# Mutating a minibinder against human pterin-4-alpha-carbinolamine dehydratase

Target sequence: AGKAHRLSAEERDQLLPNLRAVGWNELEGRDAIFKQFHFKDFNRAFGFMTRVALQAEKLDHHPEWFNVYNKVHITLSTHECAGLSERDINLASFIEQVAVSMT

Starting binder sequence: RRRYLRRVAEEHKQLLREVAADPSLVGAMFMIPGADESRIIIFEFLGDGRFWFYDSESGDEREVTLDEAAALTAEALR

Here is the predicted structure of the unmutated complex.
């Protein structure tokens, strides 16, 4: 794992609007983004998580996850820099690609 | 960074308590990256205040109580 740099104000202005547009929100109280996903059933939620998990492992960058049945809550942040880094933006974008394919 | 990780740990401890209070959430799963993000700890709610625990770094896996799960979360984020 290399060093991650916390996003600057300029980087946030450039990178966050597209994610906000598809439903990602910043947490109150800490520098992180999150989104809740609902799927038709458990199998689709599990497939979604599995595909995301493979990418997370490849990137060595993992979400905070919560899953119950067809619901998945994902929070992204980079613990190394105590906030958001490009790793979070990149993984969120991949998660969106998977989510579109699963609905 | 230390204050940030304490906030992460407190948020997860609260979530564990809320899940433990709701029997309809048996099967809920949590995946929490540690302070060293290459380490992942995992809980599955078993009902009755019990969780199955897995730690990717040590390979530890076992059934734990809610109090133990909270302590393990804090340890992973220290």
């Amino acid at each position: 794992a290399g060093k991650a740099h916390r996003l600057s104000a300029e980087e946030r202005d450039q990178l966050l609007p597209n994610l906000r547009a598809v439903g990602w929100n910043e947490l109150e109280g800490r520098d992180a983004i999150f989104k809740q996903f609902h799927f038709k059933d458990f199998n689709r939620a599990f497939g979604f998580m599995t595909r995301v998990a493979l990418q997370a492992e490849k990137l060595d960058h993992h979400p905070e996850w919560f899953n119950v049945y067809n619901k998945v809550h994902i929070t992204l942040s980079t613990h190394e820099c105590a906030g958001l880094s490009e790793r979070d933006i990149n993984l969120a974008s991949f998660i969106e690609q998977v989510a579109v394919s699963m609905t | 960074r230390r204050r940030y990780l304490r906030r992460v740990a407190e948020e997860h401890k609260q979530l564990l308590r809320e899940v433990a209070a709701d029997p309809s959430l048996v099967g809920a799963m949590f995946m929490i990256p540690g302070a060293d993000e290459s380490r992942i700890i995992i809980f599955e709610f078993l009902g009755d205040g019990r969780f199955w625990f897995y730690d990717s770094e040590s390979g530890d896996e076992r059934e734990v109580t809610l109090d133990e799960a909270a302590a393990l979360t804090a340890e992973a984020l220290r």

All structures and outcomes here are computed predictions, not measurements, and real binding may differ.

## E11D and F30I

Binder E11 forms a salt bridge with target R30, and binder F30 rests against target F66. What happens when both shrink?

Prediction: The pair is predicted to be slightly helpful, and this variant becomes the reference, the design that subsequent mutations build on and are compared with. D11 keeps the salt bridge and I30 still meets F66. Binder M31 gains contact with target M49, while binder H12 loses its hydrogen bond to target E64. Neither mutation can be credited alone.

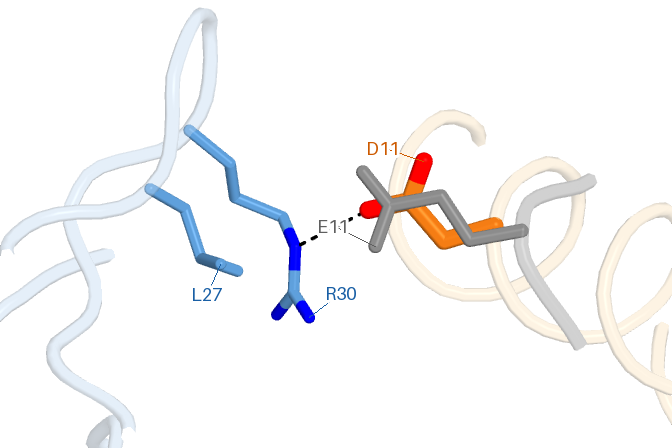
E11D near target L27 and R30, with the old side chain gray, the new one orange and target residues blue. In every panel, a dashed line is a polar contact in that particular model; the discussion ignores those that don't recur across predictions.

## H12L, S38G and T73V

In the binder, helix residue H12 leans on target E64, loop residue S38 grazes target D60, and T73 makes no lasting contact. How does replacing these polar side chains fare?

Prediction: The predicted effect is strongly negative, and the reference stays. The binder cannot be placed reliably. Leucine may suit acidic E64 poorly, or glycine may loosen the loop.

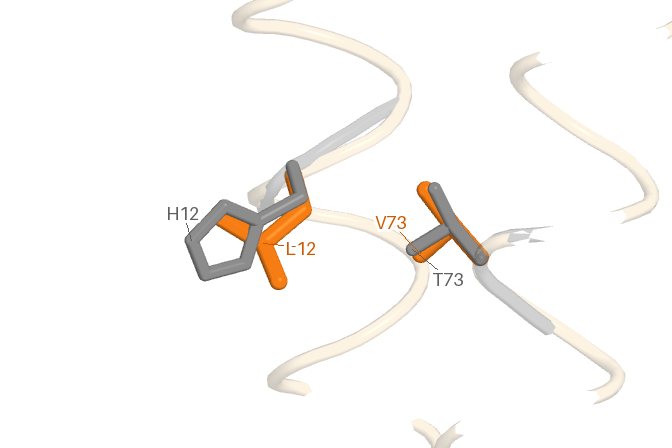
H12L and T73V, with the old binder overlaid on the new pose and no target residue close enough to draw.

## H12Q and M29E

Binder H12 touches target E64, and binder strand residue M29 pairs its backbone with target N67. What do glutamine and glutamate do here?

Prediction: Together they are predicted to be very harmful and are dropped. No dependable binding arrangement emerges. A negative charge may be unwelcome at the strand pairing, but H12Q could also be responsible.

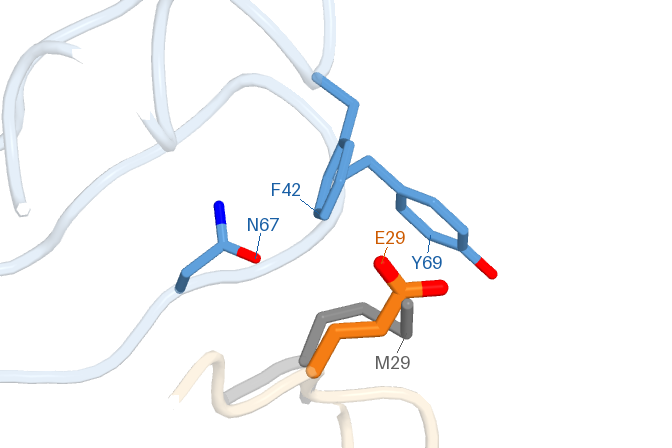
M29E near target F42, N67 and Y69, with the old binder overlaid on the new pose.

## D11Q

Binder D11, on the first helix, pairs with the positive charge of target R30. Does a neutral amide change things?

Prediction: The mutation is predicted to be harmless but brings no gain, so D11 stays. Q11 hydrogen-bonds to R30 and lies against it, perhaps compensating for the salt bridge. Binder V19 loses contact with target F66.

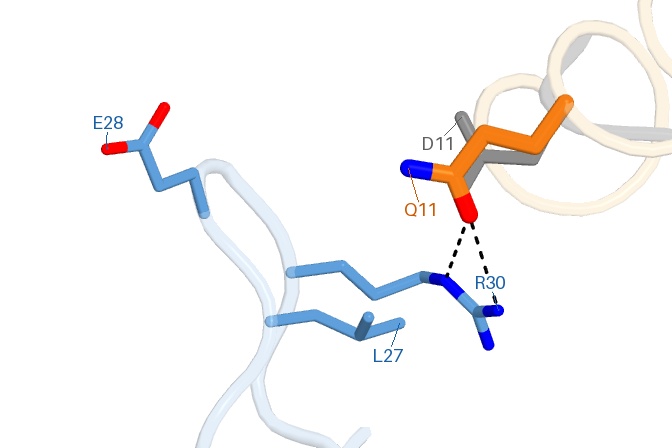
D11Q beside target L27, E28 and R30.

## M31V and E37T

Binder M31 pairs its backbone with target W65 and touches both W65 and M49. Binder loop residue E37 hydrogen-bonds with target H61, H62 and H79. What follows from shorter, branched side chains?

Prediction: A large negative effect is predicted, leaving the reference unchanged. The binder's position becomes uncertain. Threonine may be too short for the loop contacts, although the role of M31V cannot be separated.

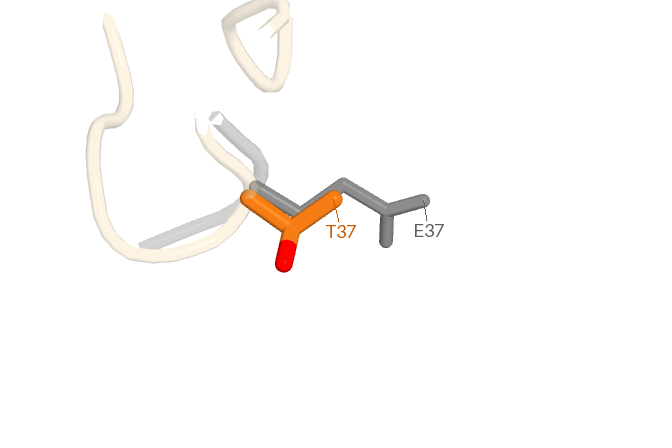
E37T, with the old binder superimposed on the new pose and no target residue in drawing range.

## R7I

Binder R7, on the first helix, hydrogen-bonds to the backbone of target E28 and G29 and lies against G29 and R30. How does isoleucine compare?

Prediction: This single mutation is predicted to be very harmful, and R7 stays. No convincing complex forms, plausibly because isoleucine's side chain cannot hydrogen-bond to that target loop.

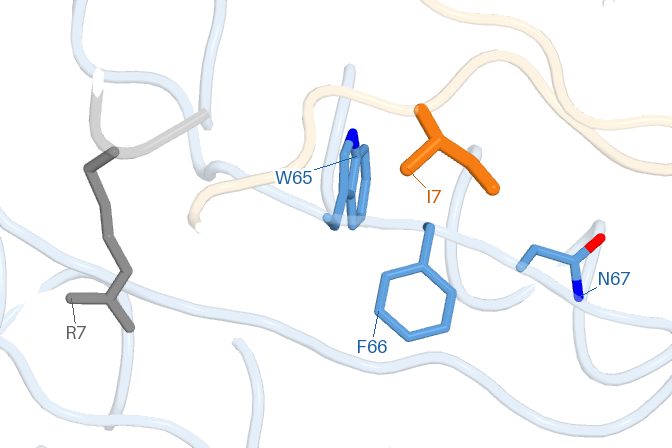
R7I near target W65, F66 and N67, with the old binder overlaid on the new pose.

## M29R

Binder M29 holds target N67 through backbone pairing alone. What is the effect of arginine?

Prediction: M29R is predicted to be helpful and enters the reference. The pairing persists, and the new side chain adds its own hydrogen bond to N67. A long hydrogen-bond donor probably reinforces the junction between the strands.

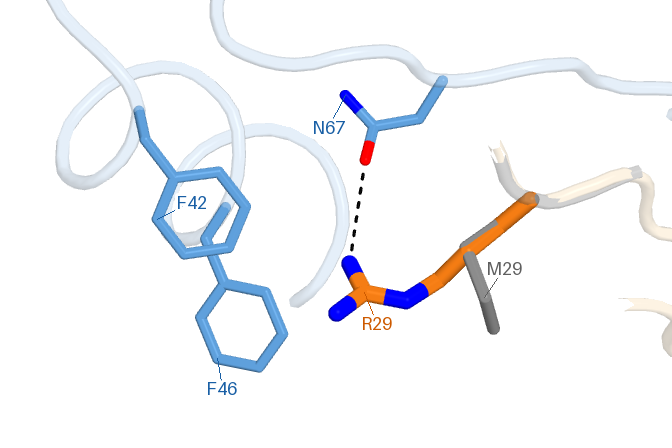
M29R beside target F42, F46 and N67.

## V8R, H12K and D60E

On the binder's first helix, V8 touches target R30 and H12 touches target E64. Binder D60, on the fourth strand, has no stable contact. How does this trio fare?

Prediction: The predicted effect is strongly negative, so none is kept. The binder finds no reliable placement. Arginine at position 8 may crowd and repel target R30, though this variant does not isolate it.

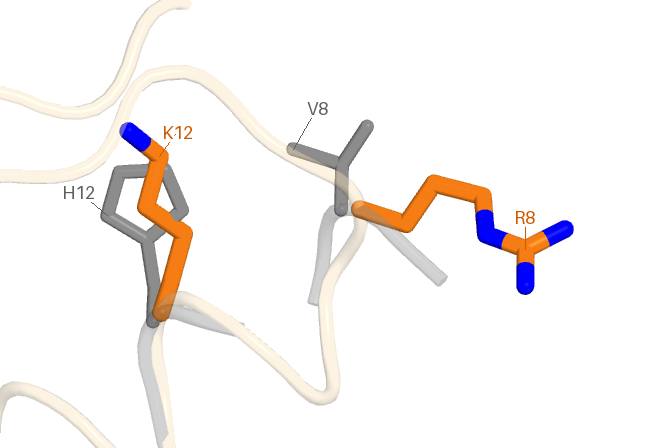
V8R and H12K, with the old binder overlaid on the new pose and no target residue near enough to show.

## R7N and R29Y

Binder R7 hydrogen-bonds to the backbone of target G29, and binder R29 bonds to target N67. What if both become neutral?

Prediction: The variant is predicted to be very harmful, and both arginines remain. Its docking is unresolved. Asparagine may fall short of the target loop, consistent with R7I, and tyrosine may carry its own cost.

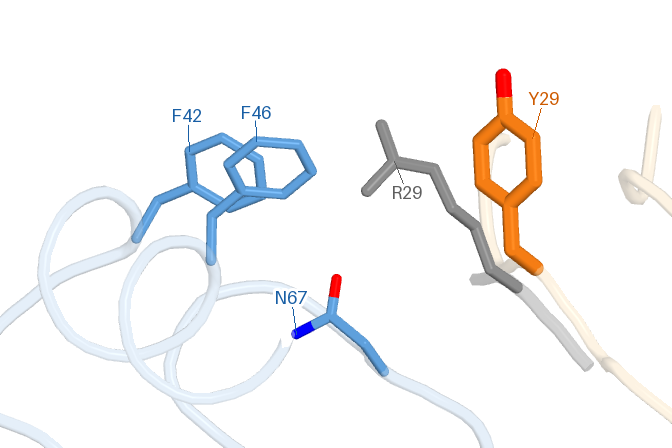
R29Y with target F42, F46 and N67.

## R7E, V8R and I32F

Binder R7 and V8 both lie against target R30, while binder strand residue I32 has no persistent contact. What comes of reversing one charge and enlarging the other two residues?

Prediction: The reference stands, as the predicted effect is sharply negative. There is no trustworthy interface to inspect, but disruption around target G29 and R30 is a reasonable suspect.

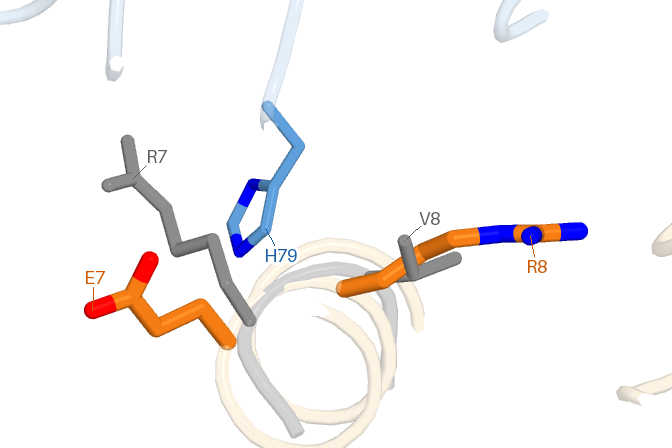
R7E and V8R near target H79, with the old binder superimposed on the new pose.

## V8R, H12K and I32F

Binder V8 meets target R30, binder H12 meets target E64, and binder I32 lacks a regular partner. How do these mutations fare with binder R7 intact?

Prediction: They are predicted to be very harmful as a set and are discarded. The binding mode is undefined. V8R recurs in such variants, which casts suspicion on it without proving the case.

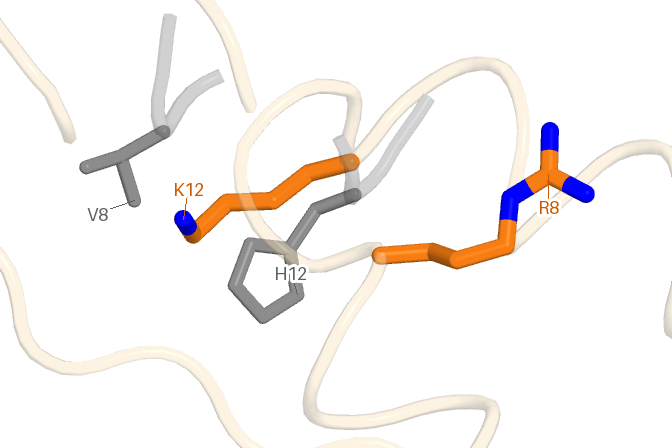
V8R and H12K, with the old binder laid over the new pose and no target residue within drawing distance.

## M31R

Binder M31 pairs with the backbone of target W65 and nestles against that residue. What does arginine do in its place?

Prediction: The predicted effect is large and negative, so M31 stays. The binder loses its well-defined placement, probably because a charged group is costly in this hydrophobic spot.

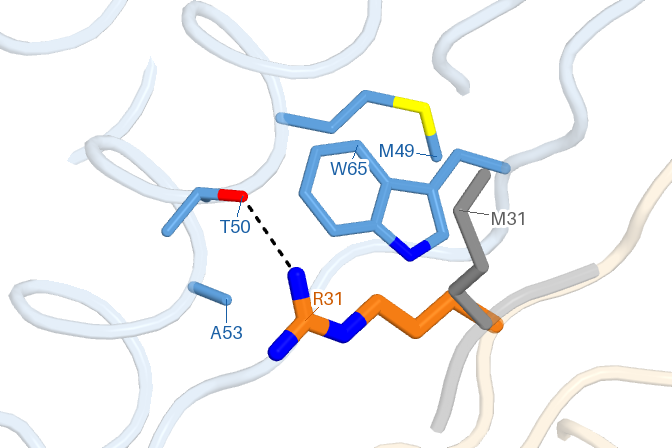
M31R near target M49, T50, A53 and W65, with the old binder overlaid on the new pose.

## L5H and A35T

Binder helix residue L5 rests on target H79, which binder loop residue A35 only brushes. What happens when both become more polar?

Prediction: This pair is predicted to be very harmful and is not retained. The complex is too uncertain to interpret. Losing leucine's nonpolar contact with H79 may matter, as may threonine's extra bulk.

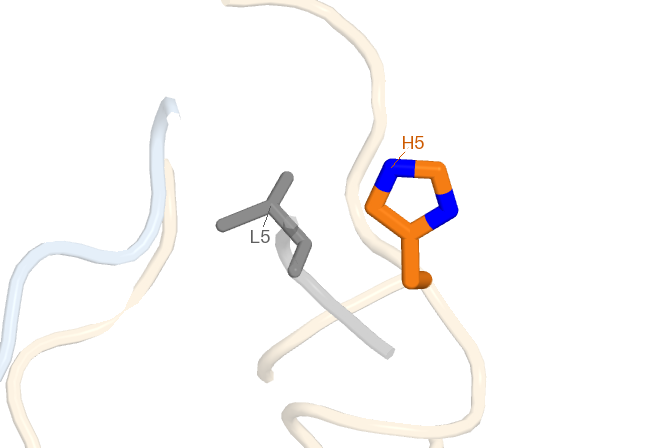
L5H, with the old binder superimposed on the new pose and no target residue close enough to show.

## R7E and V8R

Binder R7 contacts target G29 and R30, and binder V8 also touches R30. What results when only these two change?

Prediction: The predicted effect is strongly negative, and the reference holds. Again no reliable arrangement appears, so I32F is not needed for this loss. The pair probably undoes the helix's fit against the target loop.

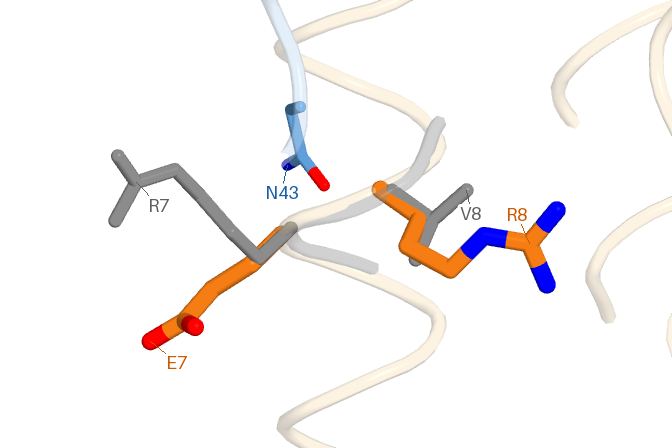
R7E and V8R near target N43, with the old binder overlaid on the new pose.

## G27T, A28Q and P33K

Along the binder's first strand, G27 skims target N67, A28 touches target F66 and V68, and P33 sits against target H62, P63, E64 and H79. How do larger polar residues fare?

Prediction: They are predicted to be very harmful together, and none carries forward. The binder has no clear position. These sites may need compact residues, but their contributions cannot be separated.

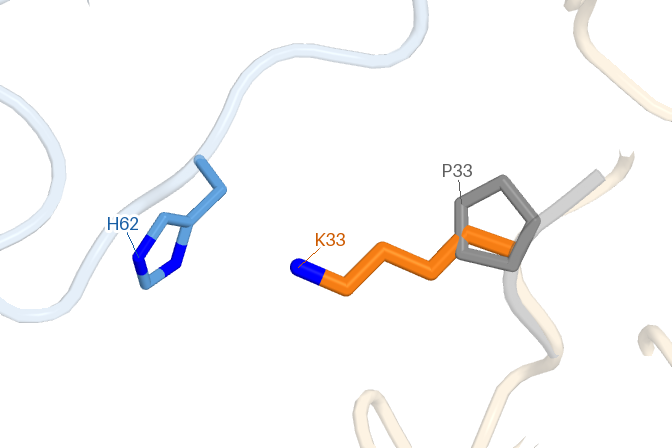
P33K near target H62, with the old binder laid over the new pose.

## H12K, I32F and E44I

Binder H12 touches target E64, whereas binder strand residues I32 and E44 make no consistent contact. What does this combination do?

Prediction: It is predicted to be helpful and becomes the reference. K12 forms a salt bridge with target E64 despite the nearby positive charge of target R30, and F32 also settles against E64. I44 has no lasting target contact. Binder E37 trades its hydrogen bond to target H61 for one to the E80 backbone, and binder P33 loses contact with target P63.

The contacts around E64 may explain the gain, though no mutation is isolated. The contrast with V8R, H12K and I32F points further toward V8R as damaging, with the caveat that E44I also differs.

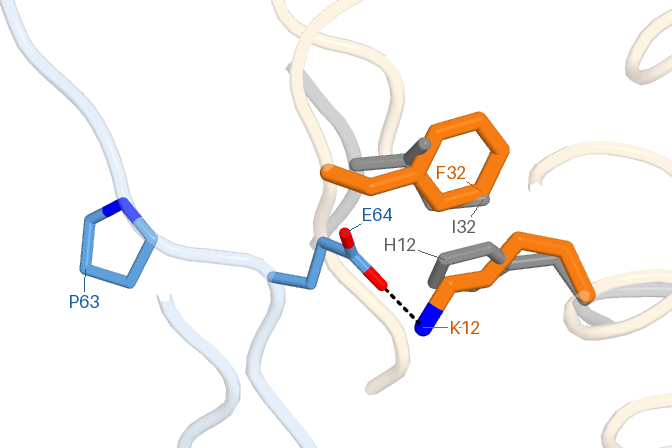
H12K and I32F beside target P63 and E64.

## M31I

Binder M31 lies against target W65 and pairs with its backbone. How does a branched hydrophobic residue compare?

Prediction: The predicted effect is about neutral, and the reference keeps M31. I31 preserves both interactions, suggesting that nonpolar packing matters more here than methionine itself.

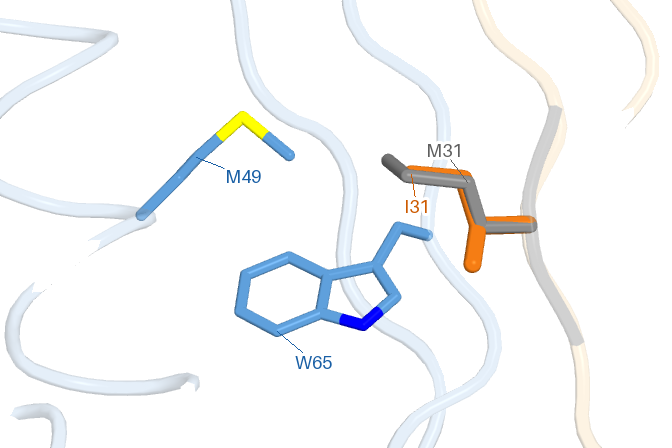
M31I beside target M49 and W65.

## The final design

The best design carries E11D, H12K, M29R, F30I, I32F and E44I. Their combined predicted effect is strongly positive relative to the start, and the interface is modelled with confidence.

Final sequence: RRRYLRRVAEDKKQLLREVAADPSLVGARIMFPGADESRIIIFIFLGDGRFWFYDSESGDEREVTLDEAAALTAEALR

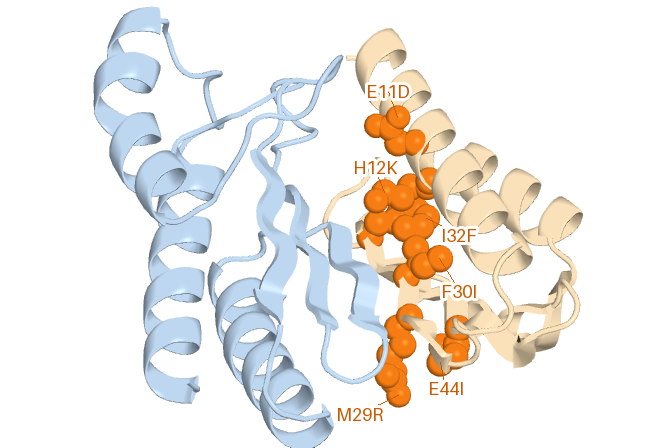
The final complex, with the target pale blue, the binder pale orange and side chains that differ from the start as orange spheres.

## What this target wants

The predictions favor a binder strand that pairs with target W65 and N67. On that strand, they favor arginine at 29 to bond with N67, and methionine or isoleucine at 31 against W65. Nonpolar binder residues L15, V19, L25, A28 and I30 cover the target's F66 and V68 patch.

On the binder helix, the favored pattern is arginine at 7 for the target loop backbone, valine at 8, and an acid or amide at 11 facing target R30. Binder Y4, never mutated, also bonds to target R30 and S77. Binder K12 and F32 meet target E64, while binder L5, P33 and E37 surround target H79.

The clearest mutations to avoid are R7I and M31R, each predicted to be very harmful alone. V8R is suspect, although it appears only in combinations. Evidence against an acid at binder position 29, or larger polar residues at 27, 28 and 33, likewise rests on combined mutations.